# Side-chain swaps in a minibinder for a phage XkdN-like protein

A leucine stands out on one helix of the phage XkdN-like protein, a greasy side chain in a neighborhood full of charged ones. Our starting design, a 92-residue minibinder, lays its second and fourth helices against this surface. Every structure and binding effect here comes from calculation and would need confirming at the bench.

Target sequence: MKNITVEMLLENSKKIEKKDTVKVKVEELNGAVLELEVLNRMEILDILSSNSTDKDSELIYTAGKIFKDEKLITKLGCQMNPIEVVPKVLSQSTIVNISELLMKKAGWNEKFTVEEVVEEIKN

Starting binder: SEEEEERREEIKRRLEELYEEFELSLEGGGEPDEEDAEIFSRLISKIVRSFDSIEALELFLEGFEKFIKENPDATAFDAILAAYKEARAARQ

Co-folded model of the target and the binder:
């Protein structure tokens, strides 16, 4: 057992800065792969508490870099509300299924634990 | 309507009561405190106002309560997600 070092913290900081992603095979698009950022719990809650009428599409738009492509948005006429790109390119059932996956991934799945070290034993 | 606003306030208060009654934590891993309760209260106020229909909001409350009763270690975050899924399913 060794004490934590600055080098350990700096190395771990790089892992934390790296945003997790998930890849989803989309049957509607013949099994093509969609890459999405894993949203944290506060990002999910912010979207759920928004005034958006389509929170599922907002989750997907936020997580998916491909939906922010300016040519895609322009071609679909969504400049005033870019989130609308999502329901224009994905069916509602696909949107719900991806939204539920993003919510599940944001759930508490902590694999790392902390434990108190007790070094002394009274005789 | 005025009746709908009164019901929204009632549902908000019931959600706050459930949070306190079941001693929930917002995200887990921490100790419940007054700051977390205030954060929950502000969050749930926004969520309650975000629903277009009282019917969906009633199902949100039902889903929230059912989830925390069935899952004694649940966080408020998990309960909100379960409640949202319940409310969305009814609107389809």
């Amino acid at each position: 057992m060794k004490n934590i070092t600055v080098e350990m913290l700096l190395e771990n900081s790089k892992k934390i800065e790296k945003k997790d992603t998930v890849k989803v095979k989309v049957e509607e698009l013949n099994g093509a792969v969609l890459e999405l950022e894993v949203l944290n719990r506060m990002e999910i809650l912010d979207i759920l508490s928004s005034n958006s009428t389509d929170k599922d599409s907002e989750l997907i738009y936020t997580a998916g870099k491909i939906f922010k492509d300016e040519k895609l948005i322009t071609k679909l006429g969504c400049q005033m509300n870019p989130i609308e790109v999502v329901p224009k390119v994905l069916s509602q059932s696909t949107i719900v299924n991806i939204s539920e996956l993003l919510m599940k991934k944001a759930g508490w799945n902590e694999k790392f634990t902390v434990e108190e070290v007790v070094e002394e034993i009274k005789n | 309507s005025e009746e709908e606003e009164e019901r929204r306030e009632e549902i908000k208060r019931r959600l706050e009561e459930l949070y306190e009654e079941f001693e929930l934590s917002l995200e887990g891993g921490g100790e419940p405190d007054e700051e977390d309760a205030e954060i929950f209260s502000r969050l749930i106020s926004k969520i309650v106002r975000s629903f277009d229909s009282i019917e969906a909001l009633e199902l949100f409350l039902e889903g929230f309560e059912k989830f925390i009763k069935e899952n004694p270690d649940a966080t408020a975050f998990d309960a909100i997600l379960a409640a949202y899924k319940e409310a969305r399913a009814a609107r389809q």

That leucine is the target's L45, and it meets binder residues L43, F77 and I80. Nearby, the target offers hydrophobic L48 and M103, acidic D56 and E100, and basic R41, K55 and K104. Each candidate alters the binder and is compared with the best design so far, initially the starting sequence.

## E27->Q + Y84->L

What happens with a neutral amide at 27 and a leucine at 84? Binder loop residue E27 makes a backbone hydrogen bond with the target's R41. Y84, on helix 4, rests against target L48, K55 and M103 and hydrogen-bonds to D56.

Result: Predicted affinity decreases sharply, and no reliable binding pose emerges. Leucine lacks tyrosine's reach and hydroxyl, a plausible cause, though either swap could contribute.

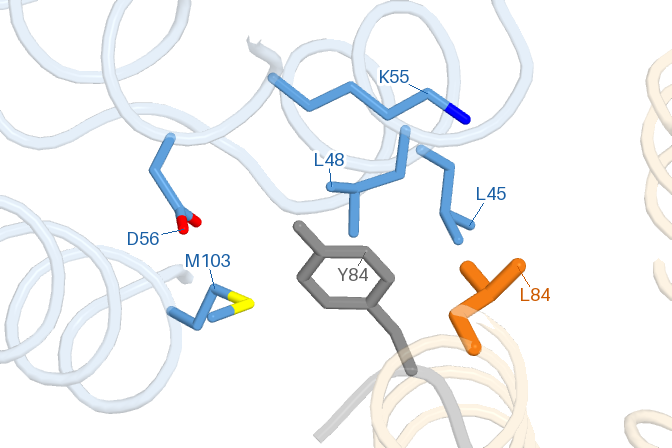
Y84->L near L45, L48, K55, D56 and M103, with the old side chain gray, the new one orange and target residues blue. Throughout, dashed lines are the polar contacts of just the one model drawn; a bond that most other predictions lack is treated as absent in the text.

## E27->R + K46->D

How does the binder respond to two charge reversals? E27 is the link to target R41, while K46, on helix 2, leans on target S49.

Result: The calculation strongly disfavors the pair and cannot place the binder with confidence. An arginine might repel R41, and an aspartate might clash with the charge of target D46, but the effects cannot be separated.

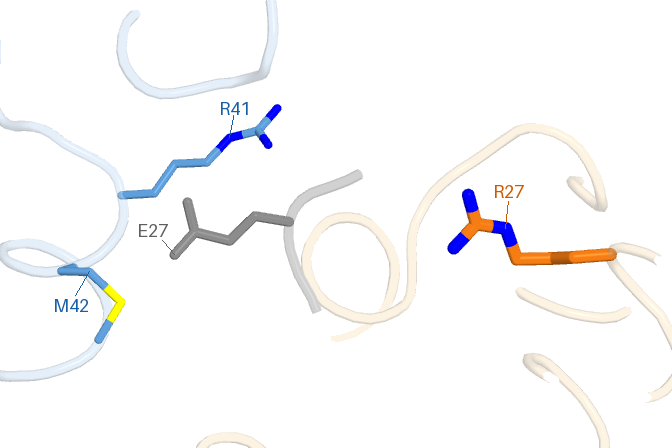
E27->R beside target R41 and M42, with the variant laid onto the earlier pose.

## R88->E

What does an acid do at position 88? R88, late in helix 4, forms salt bridges with the target's D56 and E100 and touches V96.

Result: This swap is predicted to be very damaging, leaving no convincing complex. Glutamate would put a negative charge beside two carboxylates, probably turning attraction into repulsion.

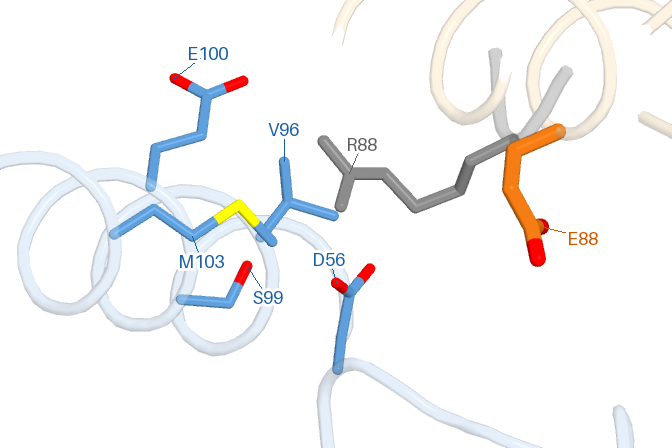
R88->E among target D56, V96, S99, E100 and M103.

## F77->Y + R88->K

How do two conservative swaps fare together? F77, on helix 4, sits against target R41, L45 and A106, and R88 pairs with D56 and E100.

Result: Predicted binding is much weaker, with the binder's position uncertain. Lysine keeps the charge but lacks arginine's broad guanidinium group, so it may struggle to engage both acids. This pair cannot tell us what the tyrosine does alone.

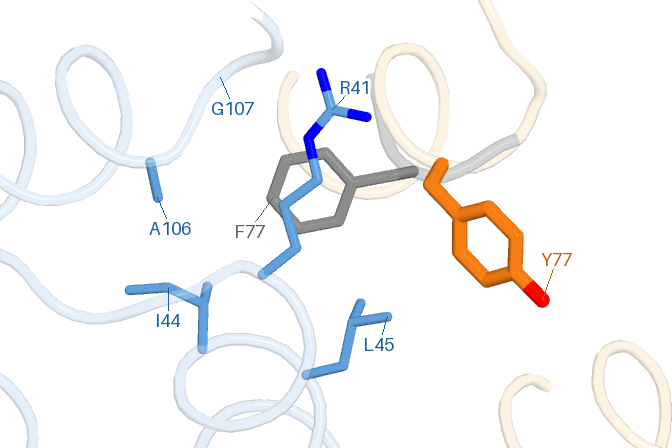
F77->Y near target R41, I44, L45 and A106, superimposed on the earlier pose.

## D52->Y + F77->K

What about adding a ring in one place and removing one in another? Binder loop residue D52 only grazes target T53, whereas F77 covers R41, L45 and A106.

Result: The candidate badly underperforms in silico and finds no dependable pose. Lysine would bring positive charge next to R41 and hydrophobic L45, a likely mismatch, although Y52 may share the blame.

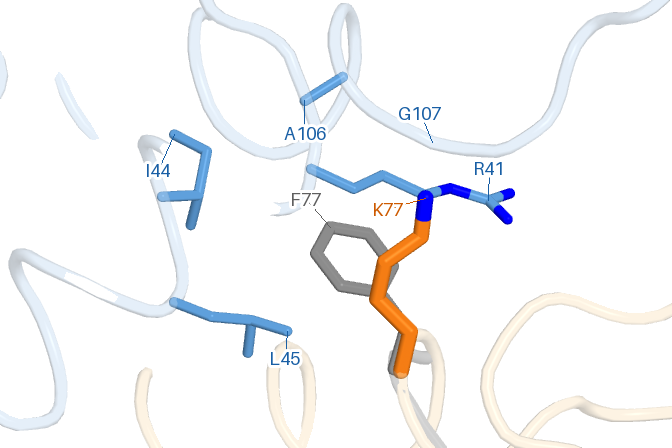
F77->K near target R41, I44, L45 and A106, overlaid on the earlier pose.

## R88->M + Q92->G

How does an uncharged end to the binder behave? R88 bridges target D56 and E100, and the terminal Q92 just brushes V96.

Result: A steep drop in predicted affinity comes with an unresolved pose. Methionine is long but cannot form salt bridges, which seems a likelier cause than losing the glancing contact at 92.

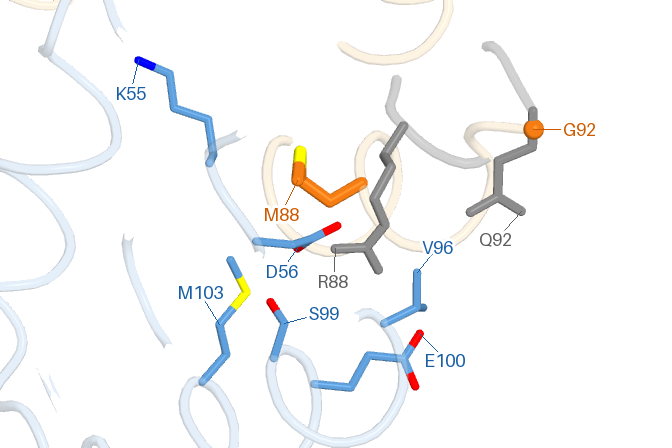
R88->M + Q92->G near target D56, V96, E100 and M103.

## I47->L + R88->Q

What if position 88 is polar but neutral, and 47 changes shape? I47, on helix 2, touches target S49, while R88 holds the acidic pair.

Result: The pair is heavily disfavored by the calculation, which yields no trustworthy arrangement. Glutamine can hydrogen-bond but offers D56 and E100 no countercharge. The leucine's share is unknown.

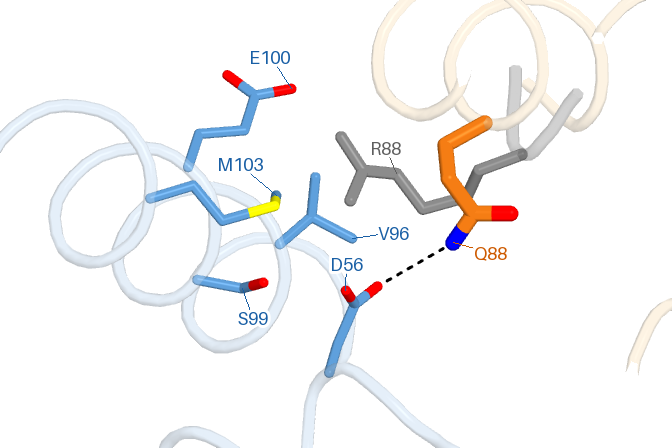
R88->Q facing target D56, V96 and E100.

## F77->M

How does a flexible hydrophobic chain compare with a ring? F77 lies across target R41, L45 and A106.

Result: Predicted binding is far weaker, and the binder has no clear placement. Hydrophobicity alone appears insufficient, perhaps because a flat, rigid ring fits better between the arginine and leucine.

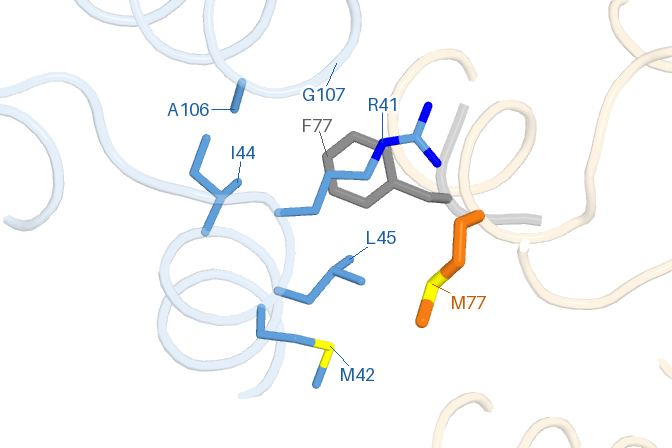
F77->M among target R41, I44, L45 and A106.

## F77->A + Y84->L

What follows when both aromatics on this face of helix 4 shrink? F77 meets target R41, L45 and A106; Y84 meets L48, K55 and M103 and hydrogen-bonds to D56.

Result: The combination is predicted to be severely damaging, with no credible pose. Both swaps remove contact surface, probably leaving gaps in the interface.

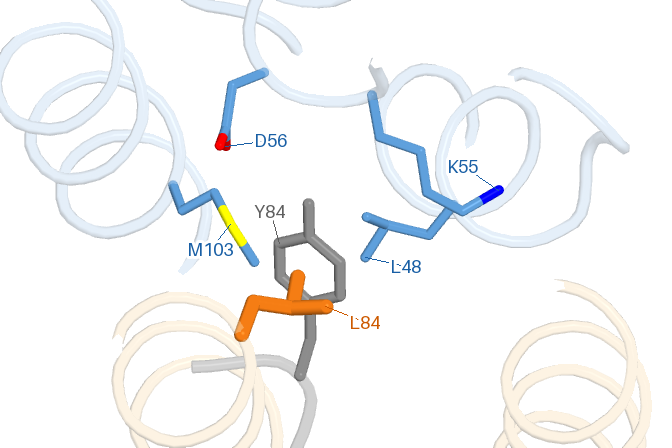
Y84->L beside target L48, K55, D56 and M103.

## F77->L

Is a branched hydrophobic residue any different at 77? Leucine takes the place of the ring against target R41, L45 and A106.

Result: It falls far short in silico and gives no well-defined complex. Together with methionine, it suggests that this site prefers an aromatic shape.

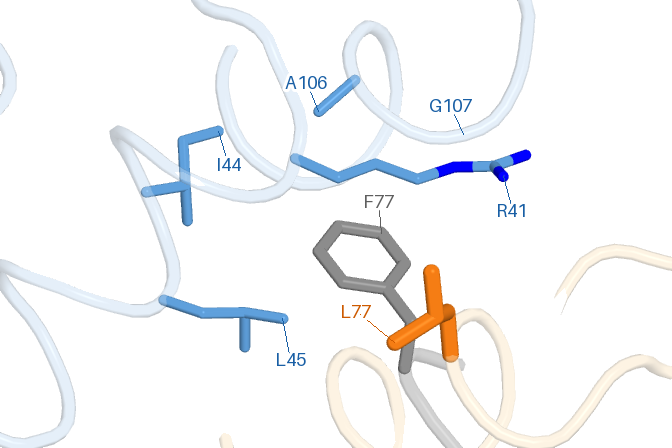
F77->L near target R41, I44, L45 and A106.

## D78->W + L81->I

What do a bulky ring and a rearranged branch do on helix 4? D78 makes only marginal contact with target R41, and L81 rests on M103.

Result: Predicted affinity increases, making this the best design so far, and both swaps carry forward. W78 lies against target K104 and G107, while I81 keeps the M103 contact. The indole's added surface is a plausible source of the gain, though neither swap is tested alone here.

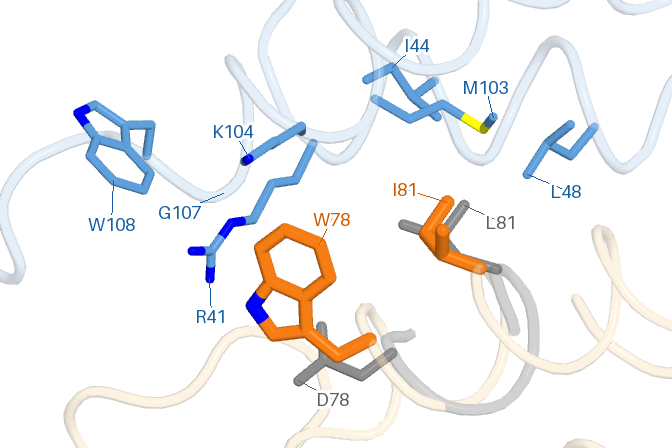
D78->W + L81->I near target R41, M103, K104, G107 and W108.

## F77->Y

What does a hydroxyl on the ring do by itself? With W78 and I81 in place, F77 contacts target R41, I44 and L45.

Result: The swap is favored by the calculation and joins the best design so far. Y77 keeps those contacts and adds a hydrogen bond to the target's M103 backbone, the probable benefit. Binder W78 trades G107 for R41, and E27 gives up its R41 hydrogen bond and settles against target W108.

The earlier candidate with Y77 also had K88 and lacked W78 and I81, so its poor showing may reflect either difference.

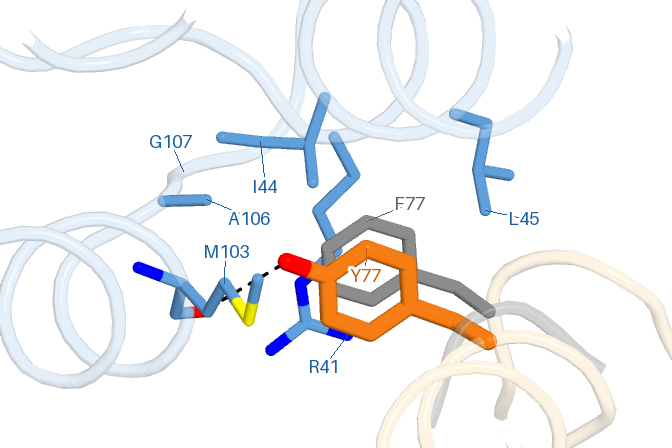
F77->Y among target R41, I44, L45 and M103.

## W78->L

How does a smaller hydrophobic residue fare at 78? W78 now spans target R41 and K104.

Result: Predicted binding weakens greatly, and the pose becomes unreliable. A broad indole can lie along arginine and lysine side chains, and leucine probably offers too little surface to replace it.

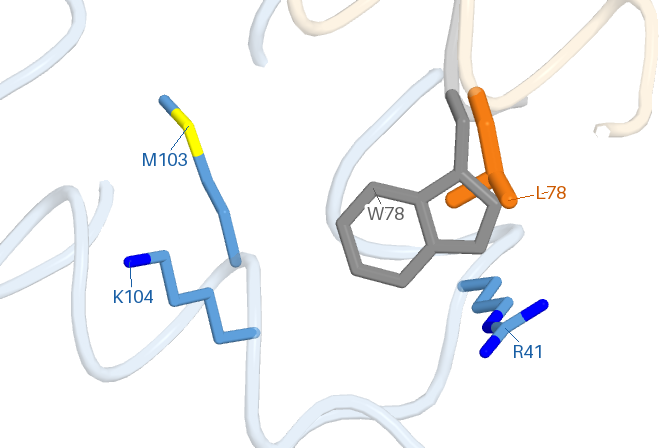
W78->L near target R41, M103 and K104, with the variant placed on the earlier pose.

## W78->A + R88->A

What happens when two large side chains become methyl groups? W78 contacts target R41 and K104; R88 forms salt bridges to D56 and E100 and lies against V96 and E100.

Result: The calculation strongly disfavors this candidate and settles on no firm pose. Alanine can supply neither the ring surface nor the charge, and either loss might be enough.

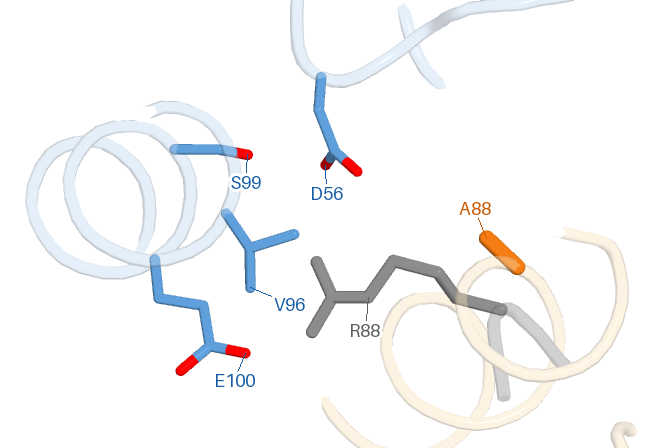
R88->A near target D56, V96, S99 and E100, shown on the earlier pose.

## I80->M + K85->N

How sensitive are the other contacts along helix 4? I80 presses on target L45, and K85 lies against E100.

Result: Predicted affinity falls a long way, with no secure docking position. Methionine may fit L45 less snugly, and asparagine removes a long, positive side chain from beside E100. Which matters more is unresolved.

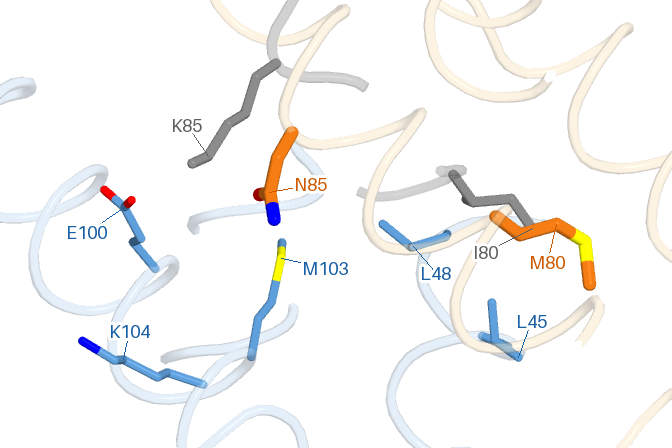
I80->M + K85->N near target L45, L48, E100, M103 and K104.

## Y77->D

What does an acid do next to the target's R41? Y77 contacts R41, I44 and L45 and hydrogen-bonds to the M103 backbone.

Result: The swap is predicted to be highly damaging. D77 does form a salt bridge with R41, but loses I44, L45 and the backbone hydrogen bond. Other contacts shuffle too, with binder W78 leaving K104 for W108. A charge pair apparently cannot repay the loss of a well-fitted ring.

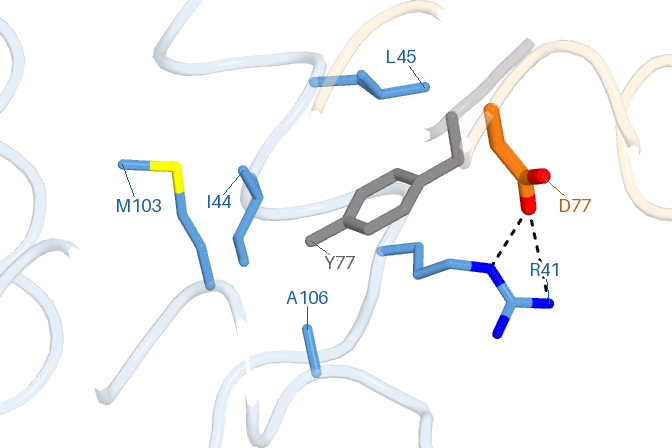
Y77->D beside target R41, I44, L45 and M103.

## L43->Y

How does a larger, polar ring behave on helix 2? L43 touches only the target's L45.

Result: The candidate outperforms the best design so far in silico, and Y43 is kept. It retains L45, extends to target M42 and D46, and hydrogen-bonds to D46. Tyrosine seems suited to this boundary, with a ring for the hydrophobic residues and a hydroxyl for the acid.

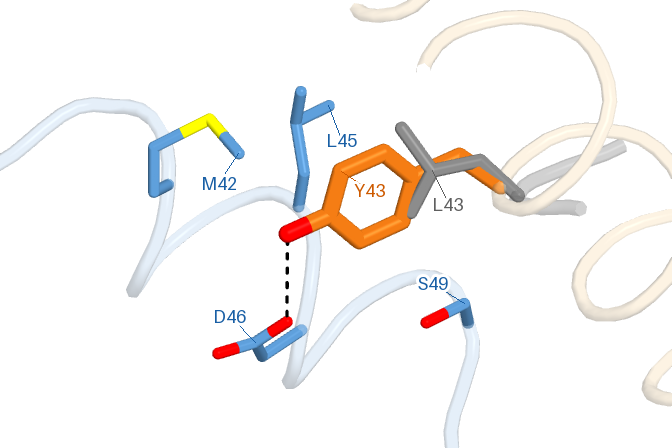
L43->Y against target M42, L45, D46 and S49.

## E27->D + I47->P

What comes of a shorter acid in the loop and a proline in helix 2? E27 rests on target W108, and I47 on S49.

Result: Predicted binding is much weaker. Neither new residue keeps a steady hold on the target, and the binder shifts. Its S50 loses a hydrogen bond to target K55, and a new salt bridge from binder E35 to R41 does not compensate. Proline may distort the helix, and aspartate may be too short for W108.

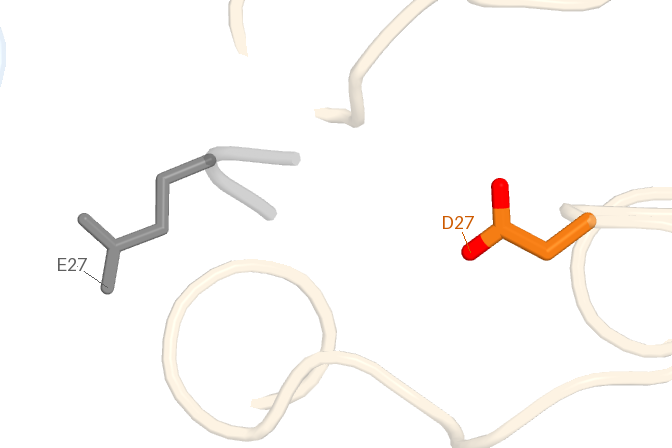
E27->D, with the old binder laid onto the new pose and no target residue close enough to draw.

## Y84->I

How does isoleucine compare with tyrosine at 84? Y84 lies against target L48, K55, D56 and M103, with a hydrogen bond to D56.

Result: The swap is strongly disfavored by the calculation. I84 makes no consistent target contact, and binder R88 no longer packs against E100. As suspected with leucine, a short aliphatic chain seems unable to reach across this site.

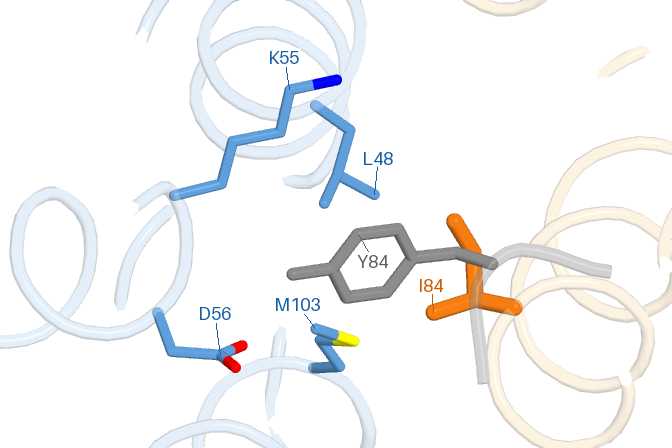
Y84->I near target L48, K55, D56 and M103.

## What this target wants from a binder

The best design overall carries L43->Y + F77->Y + D78->W + L81->I. Its predicted binding is much stronger than the starting design's, and its interface is modelled with confidence.

Final binder: SEEEEERREEIKRRLEELYEEFELSLEGGGEPDEEDAEIFSRYISKIVRSFDSIEALELFLEGFEKFIKENPDATAYWAIIAAYKEARAARQ

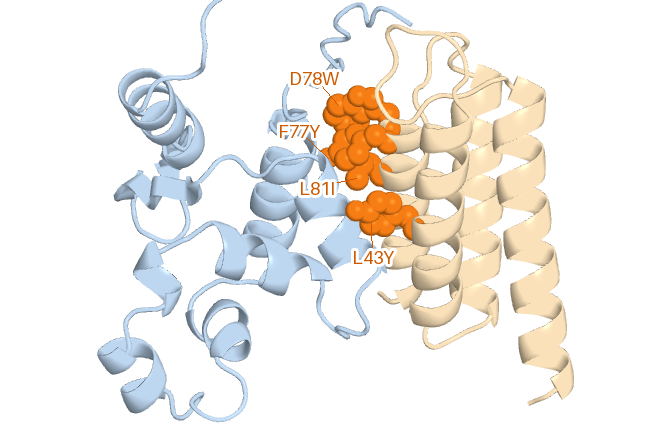
The final complex, with the target pale blue, the binder pale orange and the changed side chains as orange spheres.

The predictions favor aromatic residues at four binder positions. Tyrosines at 43, 77 and 84 each combine hydrophobic packing with a hydrogen bond, to target D46, the M103 backbone and D56 respectively. At 78 they favor tryptophan, lying against R41 and K104.

They also favor arginine at 88, facing target D56 and E100. Every candidate that replaces it scores poorly, although only glutamate is tested alone. Binder I80 on L45, I81 on M103, K85 on E100 and the smaller contacts of E27, K46, I47 and S50 complete the interface, with their individual roles less certain.

The calculations argue against aliphatic replacements for the rings at 77, 78 and 84, against acids at 77 or 88, and more tentatively against proline in helix 2. They favor side chains large enough to cover the target's hydrophobic surface while also meeting the polar groups at its edge.